Q: A lone glutamate stands out in the helical part of this site, among mostly small or hydrophobic residues. The target is a Chitinibacteraceae lysozyme, possibly one domain of it: MAKLNAKTIAATVATLSLAATMLVKPFEGKRNVTYLDPIGIPTACYGHTGPTVRVGQVNTDAQCNALLEVDLASALADVDRCTPNLATSPRAAFTSLAFNIGGAKYCASSLAKKANAGDLRGACAELSRWVYAAGKPLNGLIKRRAAERAICEQDMHRRSG

The starting minibinder is: DLYLEFVDANLEERVKMIQKFLKFFKENGNPSPEIQEQLKDVYDEAPKMGSEALTKVFAILIQYYKEYKDKNDDKDDKKKKKKKK

Predicted starting complex, target first:
């Protein structure tokens, strides 16, 4: 349940812009020509799937960006539902994570539990755990989670001690 | 689909499409007073936004309608008895 009113419109737009430009686009491959993924699902652009996606379809960069915005809005809705009242930076970082791992895994995560308990610094640290595929850590995921954590923490003061 | 038309629309058309979608949401979603206030805020702000901001706002509006519709459909199924007035 994204909140979209006069006070929050700018913050929500900023959240989506930050997630898209700093986190998702640098780390997701983009393919303008729709292809089949390894399981046979027609997939476009930054990983978009759905009933209008057809193999061989060519998408412009503008269309790919629009599809990303829809998918990021879906991830943001999951983040807002499961961990309400986040400031822009952690909201963007967690939206990027939810986009990558799916809303169900995000909402069930210890990250979400820590955020809801008011431990945002601990929640940001939990990003570092989401680096495995097929039981192995992947360097690309390690780099991606580190970028997300840096955004998550960018407006927080670390204690000097 | 309406989002596909939005992707190809120019700035003025996008504002009109968002405002048309907001009317549709109000008429078909039966939104609470809080949601109605949020829809009005978006309606008033859309003409002031650039094309990229409008795309983000529209994507969120679509998702918000889906969530609201799912929630209200479940309630409607359970309490078919209306309390209307």
């Amino acid at each position: 349940m994204a909140k979209l009113n006069a006070k929050t419109i700018a913050a929500t737009v900023a959240t989506l812009s930050l997630a898209a430009t700093m986190l998702v686009k640098p780390f997701e491959g983009k393919r303008n020509v729709t292809y089949l993924d390894p399981i046979g699902i027609p997939t476009a652009c930054y990983g978009h799937t759905g009933p209008t996606v057809r193999v061989g379809q060519v998408n412009t960069d503008a269309q790919c960006n629009a599809l990303l915005e829809v998918d990021l809005a879906s991830a943001l809705a999951d983040v807002d539902r499961c961990t309400p009242n986040l400031a822009t930076s952690p909201r963007a970082a967690f939206t990027s994570l939810a986009f990558n791992i799916g809303g169900a895994k995000y909402c069930a995560s210890s990250l979400a539990k820590k955020a809801n308990a008011g431990d945002l610094r601990g929640a940001c640290a939990e990003l570092s755990r989401w680096v495995y595929a097929a039981g192995k850590p992947l360097n690309g995921l390690i780099k991606r989670r580190a970028a997300e954590r840096a955004i998550c923490e960018q407006d927080m003061h670390r204690r000097s001690g | 689909d309406l989002y596909l038309e939005f992707v190809d629309a120019n700035l003025e058309e996008r504002v009109k499409m968002i405002q048309k979608f907001l009317k549709f949401f109000k008429e078909n979603g039966n939104p609470s007073p809080e949601i109605q206030e949020q829809l009005k805020d978006v309606y008033d702000e859309a003409p002031k936004m650039g094309s990229e901001a409008l795309t983000k706002v529209f994507a969120i509006l679509i998702q918000y309608y889906k969530e609201y519709k799912d929630k209200n459909d479940d309630k409607d199924d359970k309490k078919k008895k209306k309390k209307k007035k």

How should I read the results?

A: Every structure and binding effect here is a model prediction, not an experimental finding.

Q: Binder V7, in helix 1, rests against target A66. Is predicted binding worse or better with V7→G?

A: Neither, so the start remains the running best. Glycine only grazes target A62, Q63 and A66, and the pose shifts. Binder D8 gains a hydrogen bond to target Q63, perhaps offsetting packing lost elsewhere.

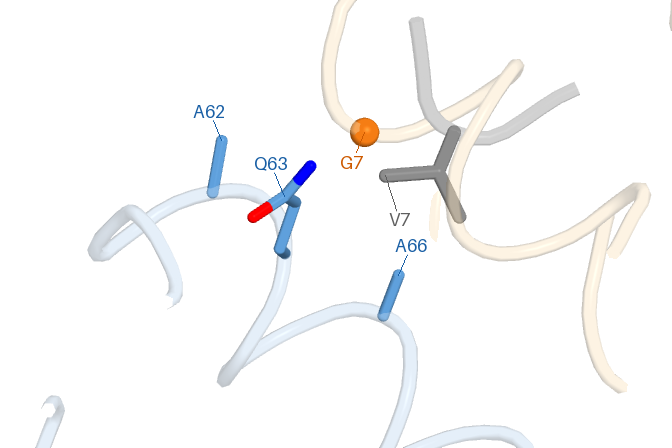
V7→G beside target A62, Q63 and A66, with the old side chain gray, the new residue orange and the target blue. Here and below, any dashes link polar atoms that lie close in one sampled model; the description keeps to bonds found in a majority of the models.

Q: Binder I35, in helix 3, has no steady target contact. In the model, does I35→L tighten or loosen the complex?

A: It tightens the modelled complex, and this mutant becomes the running best. Leucine makes no steady contact either, so the interface doesn't explain the gain.

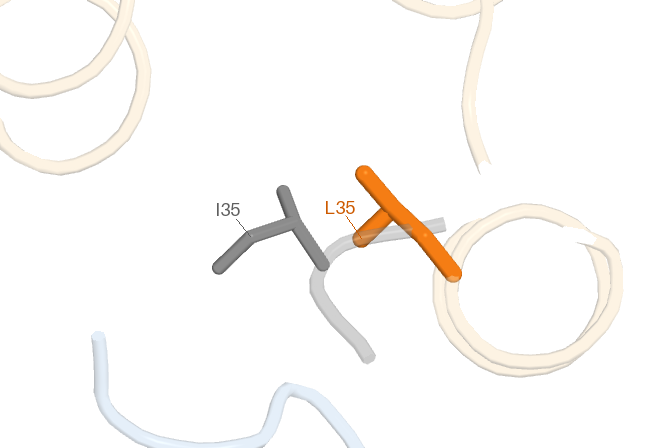
I35→L, with no target residue close enough to draw.

Q: Binder Y68, in helix 4, also lacks a steady contact. What happens to predicted binding with Y68→T?

A: It deteriorates sharply, with no reliable placement on the target, and the replacement is dropped. Small, β-branched threonine may support the helix poorly, but the contacts give no explanation.

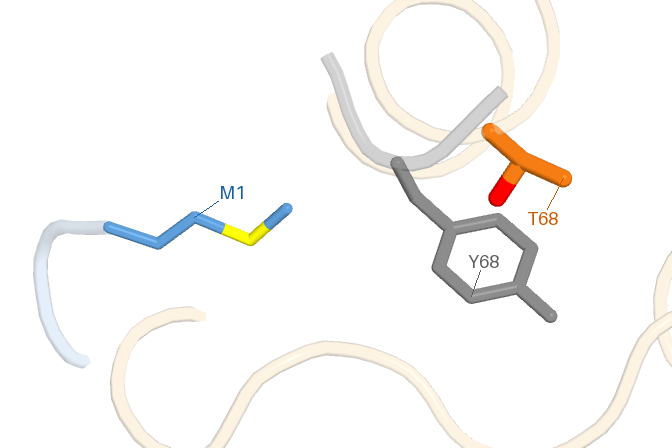
Y68→T overlaid on the earlier pose, near target M1.

Q: Binder V57, in helix 4, brushes target I9 and V13. Is binding lost with V57→W?

A: Yes, predicted binding declines steeply and the model finds no convincing pose. Tryptophan is probably too bulky for this space, so valine stays.

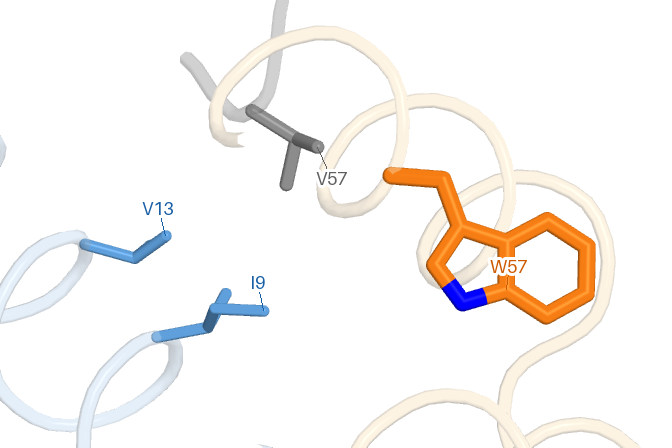
V57→W overlaid on the earlier pose, near target I9 and V13.

Q: Binder K80, in the tail, makes no lasting target contact. Is predicted binding worse or better with K80→Q?

A: Essentially unchanged, and lysine stays. Glutamine finds no steady partner either, suggesting this charge matters little.

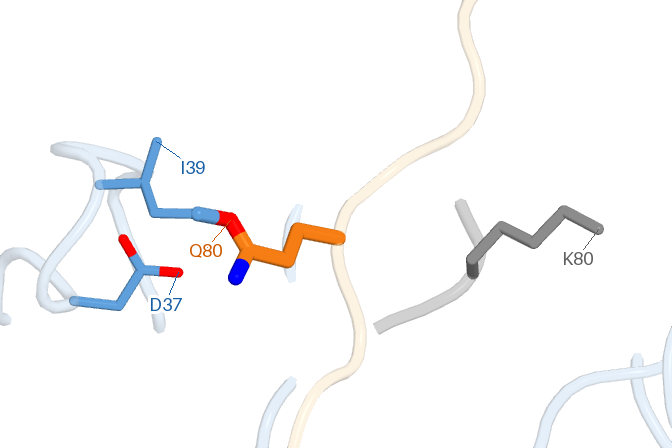
K80→Q near target D37 and I39, with the old binder overlaid on the new pose.

Q: In the running best, which carries L35, binder V7 meets target A62, Q63 and A66. Does V7→G tighten or loosen this complex?

A: It tightens the modelled complex and is carried forward. Glycine again only skims those residues, while binder D8, L61 and Y68 gain contacts with target Q63, L4 and M1, respectively. Removing the side chain may let the binder settle differently, a benefit that seems to depend on the background.

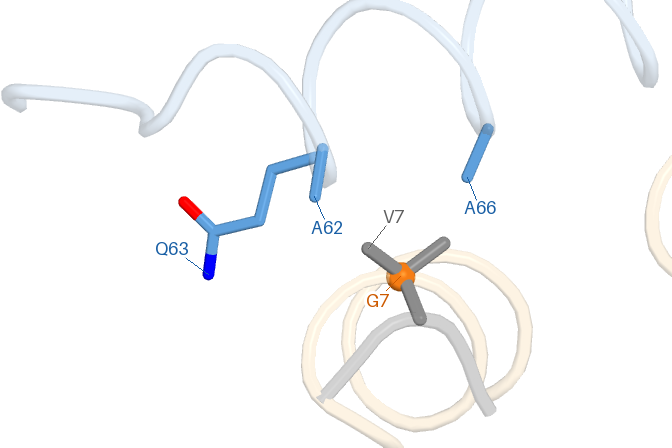
V7→G in the L35 background, beside target A62, Q63 and A66.

Q: Binder Q38, in helix 3, lies against target K3 and L4 and hydrogen-bonds to that leucine's backbone. What happens with Q38→E?

A: Binding is predicted to deteriorate, so glutamine stays. Glutamate just brushes target N5, and the salt bridge from binder E34 to target K3 disappears. Unlike an amide, a carboxylate cannot donate a hydrogen bond, which may cost the hold on the backbone.

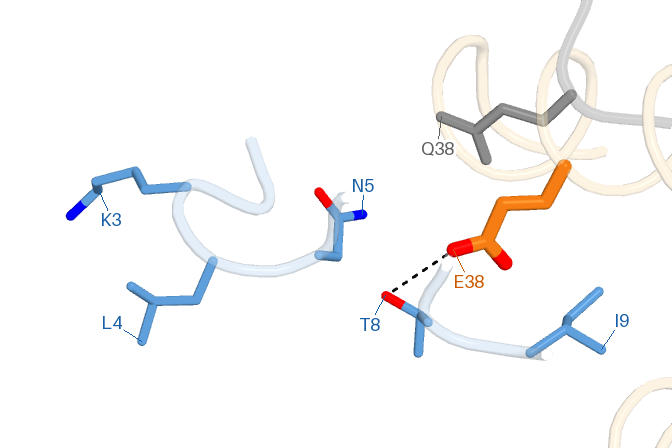
Q38→E among target K3, L4, N5, T8 and I9.

Q: Binder A59, in helix 4, sits against target E69. Is binding lost with A59→R?

A: Yes, predicted binding falls heavily, with no dependable pose, and alanine stays. Arginine could pair with glutamate in principle, but the helices probably lie too close to admit it.

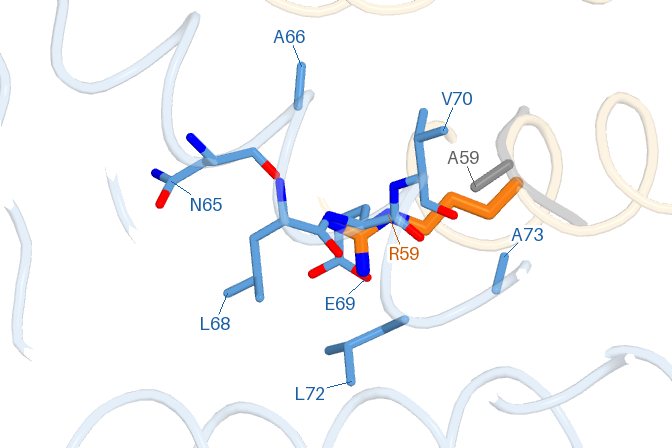
A59→R overlaid on the earlier pose, near target A66, E69, V70 and A73.

Q: Binder Y3, in helix 1, leans on target V70. Is predicted binding worse or better with Y3→I?

A: Far better, giving a new running best. Isoleucine touches both target A66 and V70, and binder D8 gains a hydrogen bond to target T60. A compact aliphatic side chain seems to fit this hydrophobic patch better than a phenol ring.

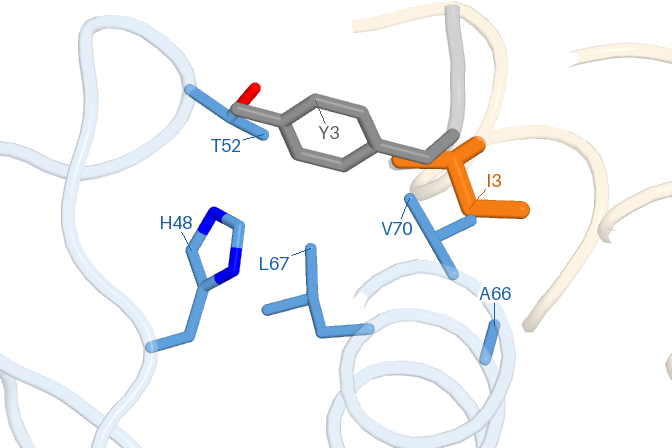
Y3→I near target A66, L67 and V70.

Q: Binder D8, in helix 1, hydrogen-bonds to target T60 and Q63. Does D8→E tighten or loosen the complex?

A: Neither; the modelled complex holds about as well, and aspartate stays. Glutamate keeps only the bond to T60 but lies against both residues, so added packing may compensate.

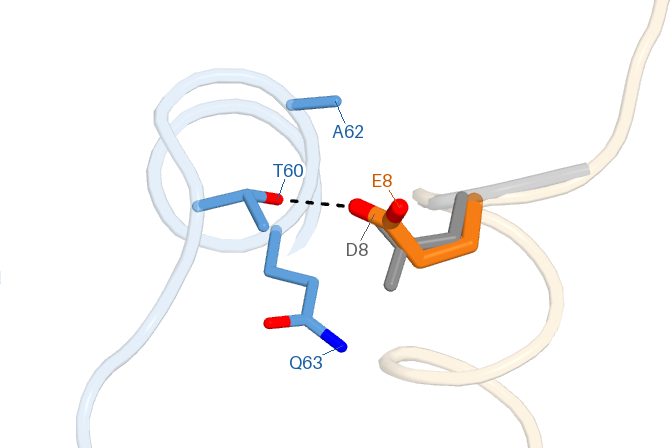
D8→E beside target T60, A62 and Q63.

Q: Binder T55, in helix 4, contacts target A66 and E69. What happens with T55→S?

A: Predicted binding stays level, and threonine is retained. Serine meets both only lightly, while binder I3 picks up target L67. The methyl group appears dispensable.

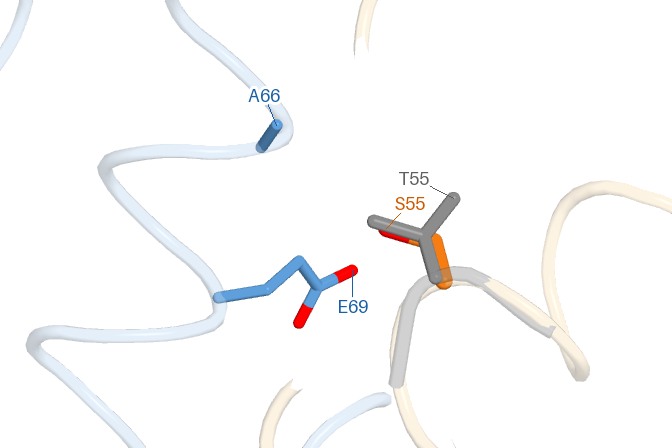
T55→S beside target A66 and E69.

Q: Binder K56, in helix 4, runs along target V13, L16 and S17 and forms a salt bridge with E69. Is binding lost with K56→L?

A: Yes, the predicted decline is large, so lysine stays. Leucine contacts target I9, T12 and V13, the salt bridge is gone, and binder Q38 loses its backbone hydrogen bond. Lysine likely suits this spot by offering both a long hydrocarbon stem and a charged tip.

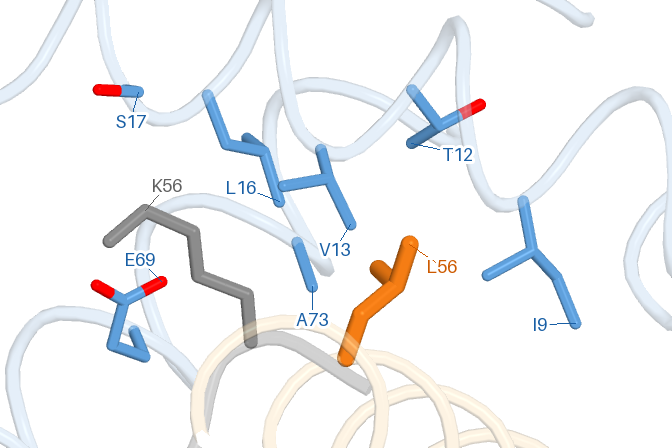
K56→L among target I9, T12, V13, L16, S17 and E69.

Q: Binder Q63, in helix 4, covers target A73, S74 and A77. Is predicted binding worse or better with Q63→T?

A: Neither, and glutamine stays. Threonine reaches only A73, and binder E67 now lies near the like-charged target D78. This edge of the interface seems forgiving.

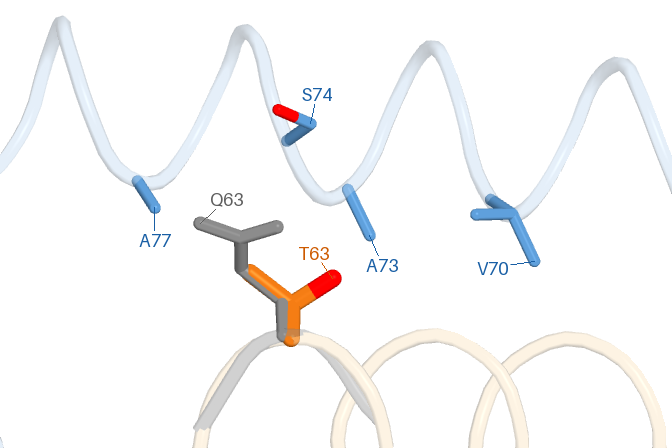
Q63→T near target V70, A73, S74 and A77.

Q: Binder Q38 still touches target K3 and bonds to the backbone of target L4. Does Q38→M tighten or loosen the complex?

A: It greatly loosens the modelled complex and is set aside. Methionine nestles against target L4, N5 and I9 but, like glutamate, loses the hydrogen bond. Hydrophobic contact apparently cannot replace the amide.

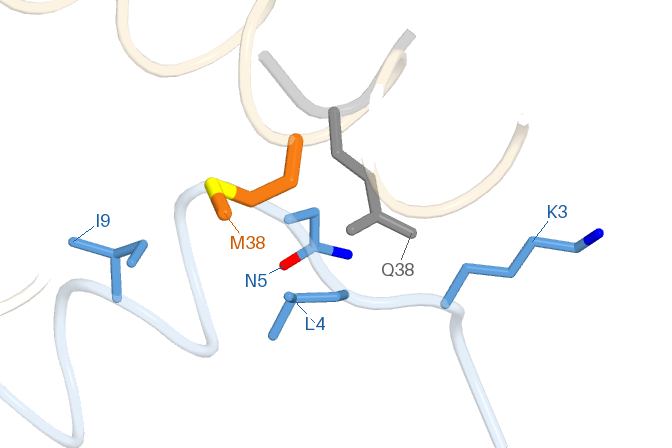
Q38→M among target K3, L4, N5 and I9.

Q: Binder L4, in helix 1, touches target T52, Q63 and L67. What happens with L4→W?

A: Predicted binding deteriorates, and leucine stays. Tryptophan hydrogen-bonds to target T52 and contacts Q57, N59 and L67, but leaves Q63. The large ring may fit less snugly despite its new partners.

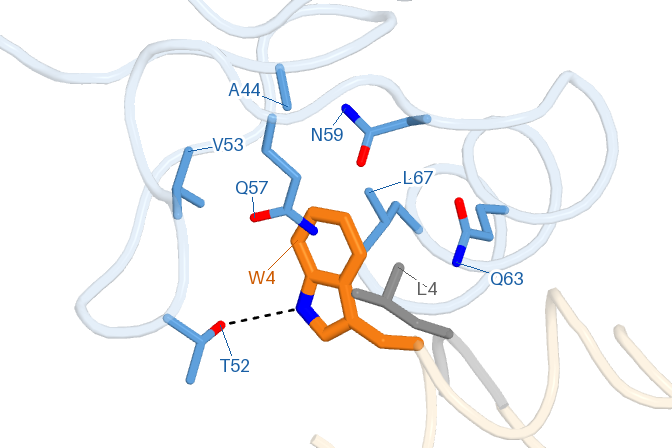
L4→W among target T52, Q57, N59, Q63 and L67.

Q: Which design is best overall?

A: The one carrying Y3→I + V7→G + I35→L, predicted to bind far better than the start, with a confidently modelled interface: DLILEFGDANLEERVKMIQKFLKFFKENGNPSPELQEQLKDVYDEAPKMGSEALTKVFAILIQYYKEYKDKNDDKDDKKKKKKKK

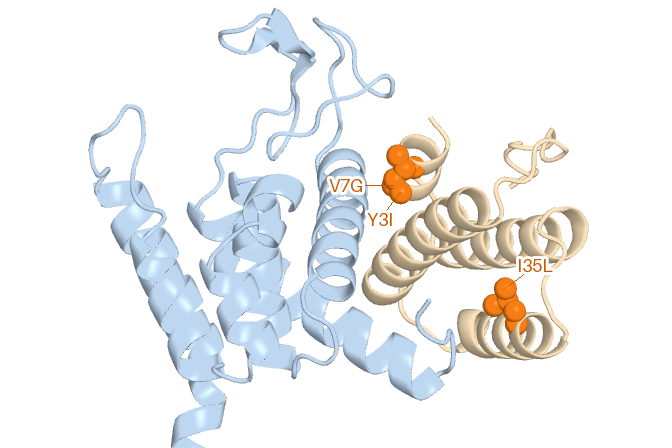
The final complex, with the target pale blue, the binder pale orange and changed side chains as orange spheres.

Q: What does this target want from a binder?

A: The predictions favor lysine at binder position 56, spanning target V13 and L16 and pairing with E69, and glutamine at 38, bonding to the backbone of target L4. In helix 1 they favor isoleucine at 3 against target A66 and V70, leucine at 4 against target L67, and either acidic residue at 8 for target T60. Leucine at 35 helps without steady contact, and glycine at 7 helps once that leucine is present.

Binder I60, against target T12 and L16, and Y64, against the target's N-terminus, also contribute contacts, though neither is varied. Binder positions 55, 63 and 80 tolerate the replacements tried. The predictions argue against bulky side chains at 4, 57 and 59, threonine at 68, and giving up the amide at 38 or the lysine at 56.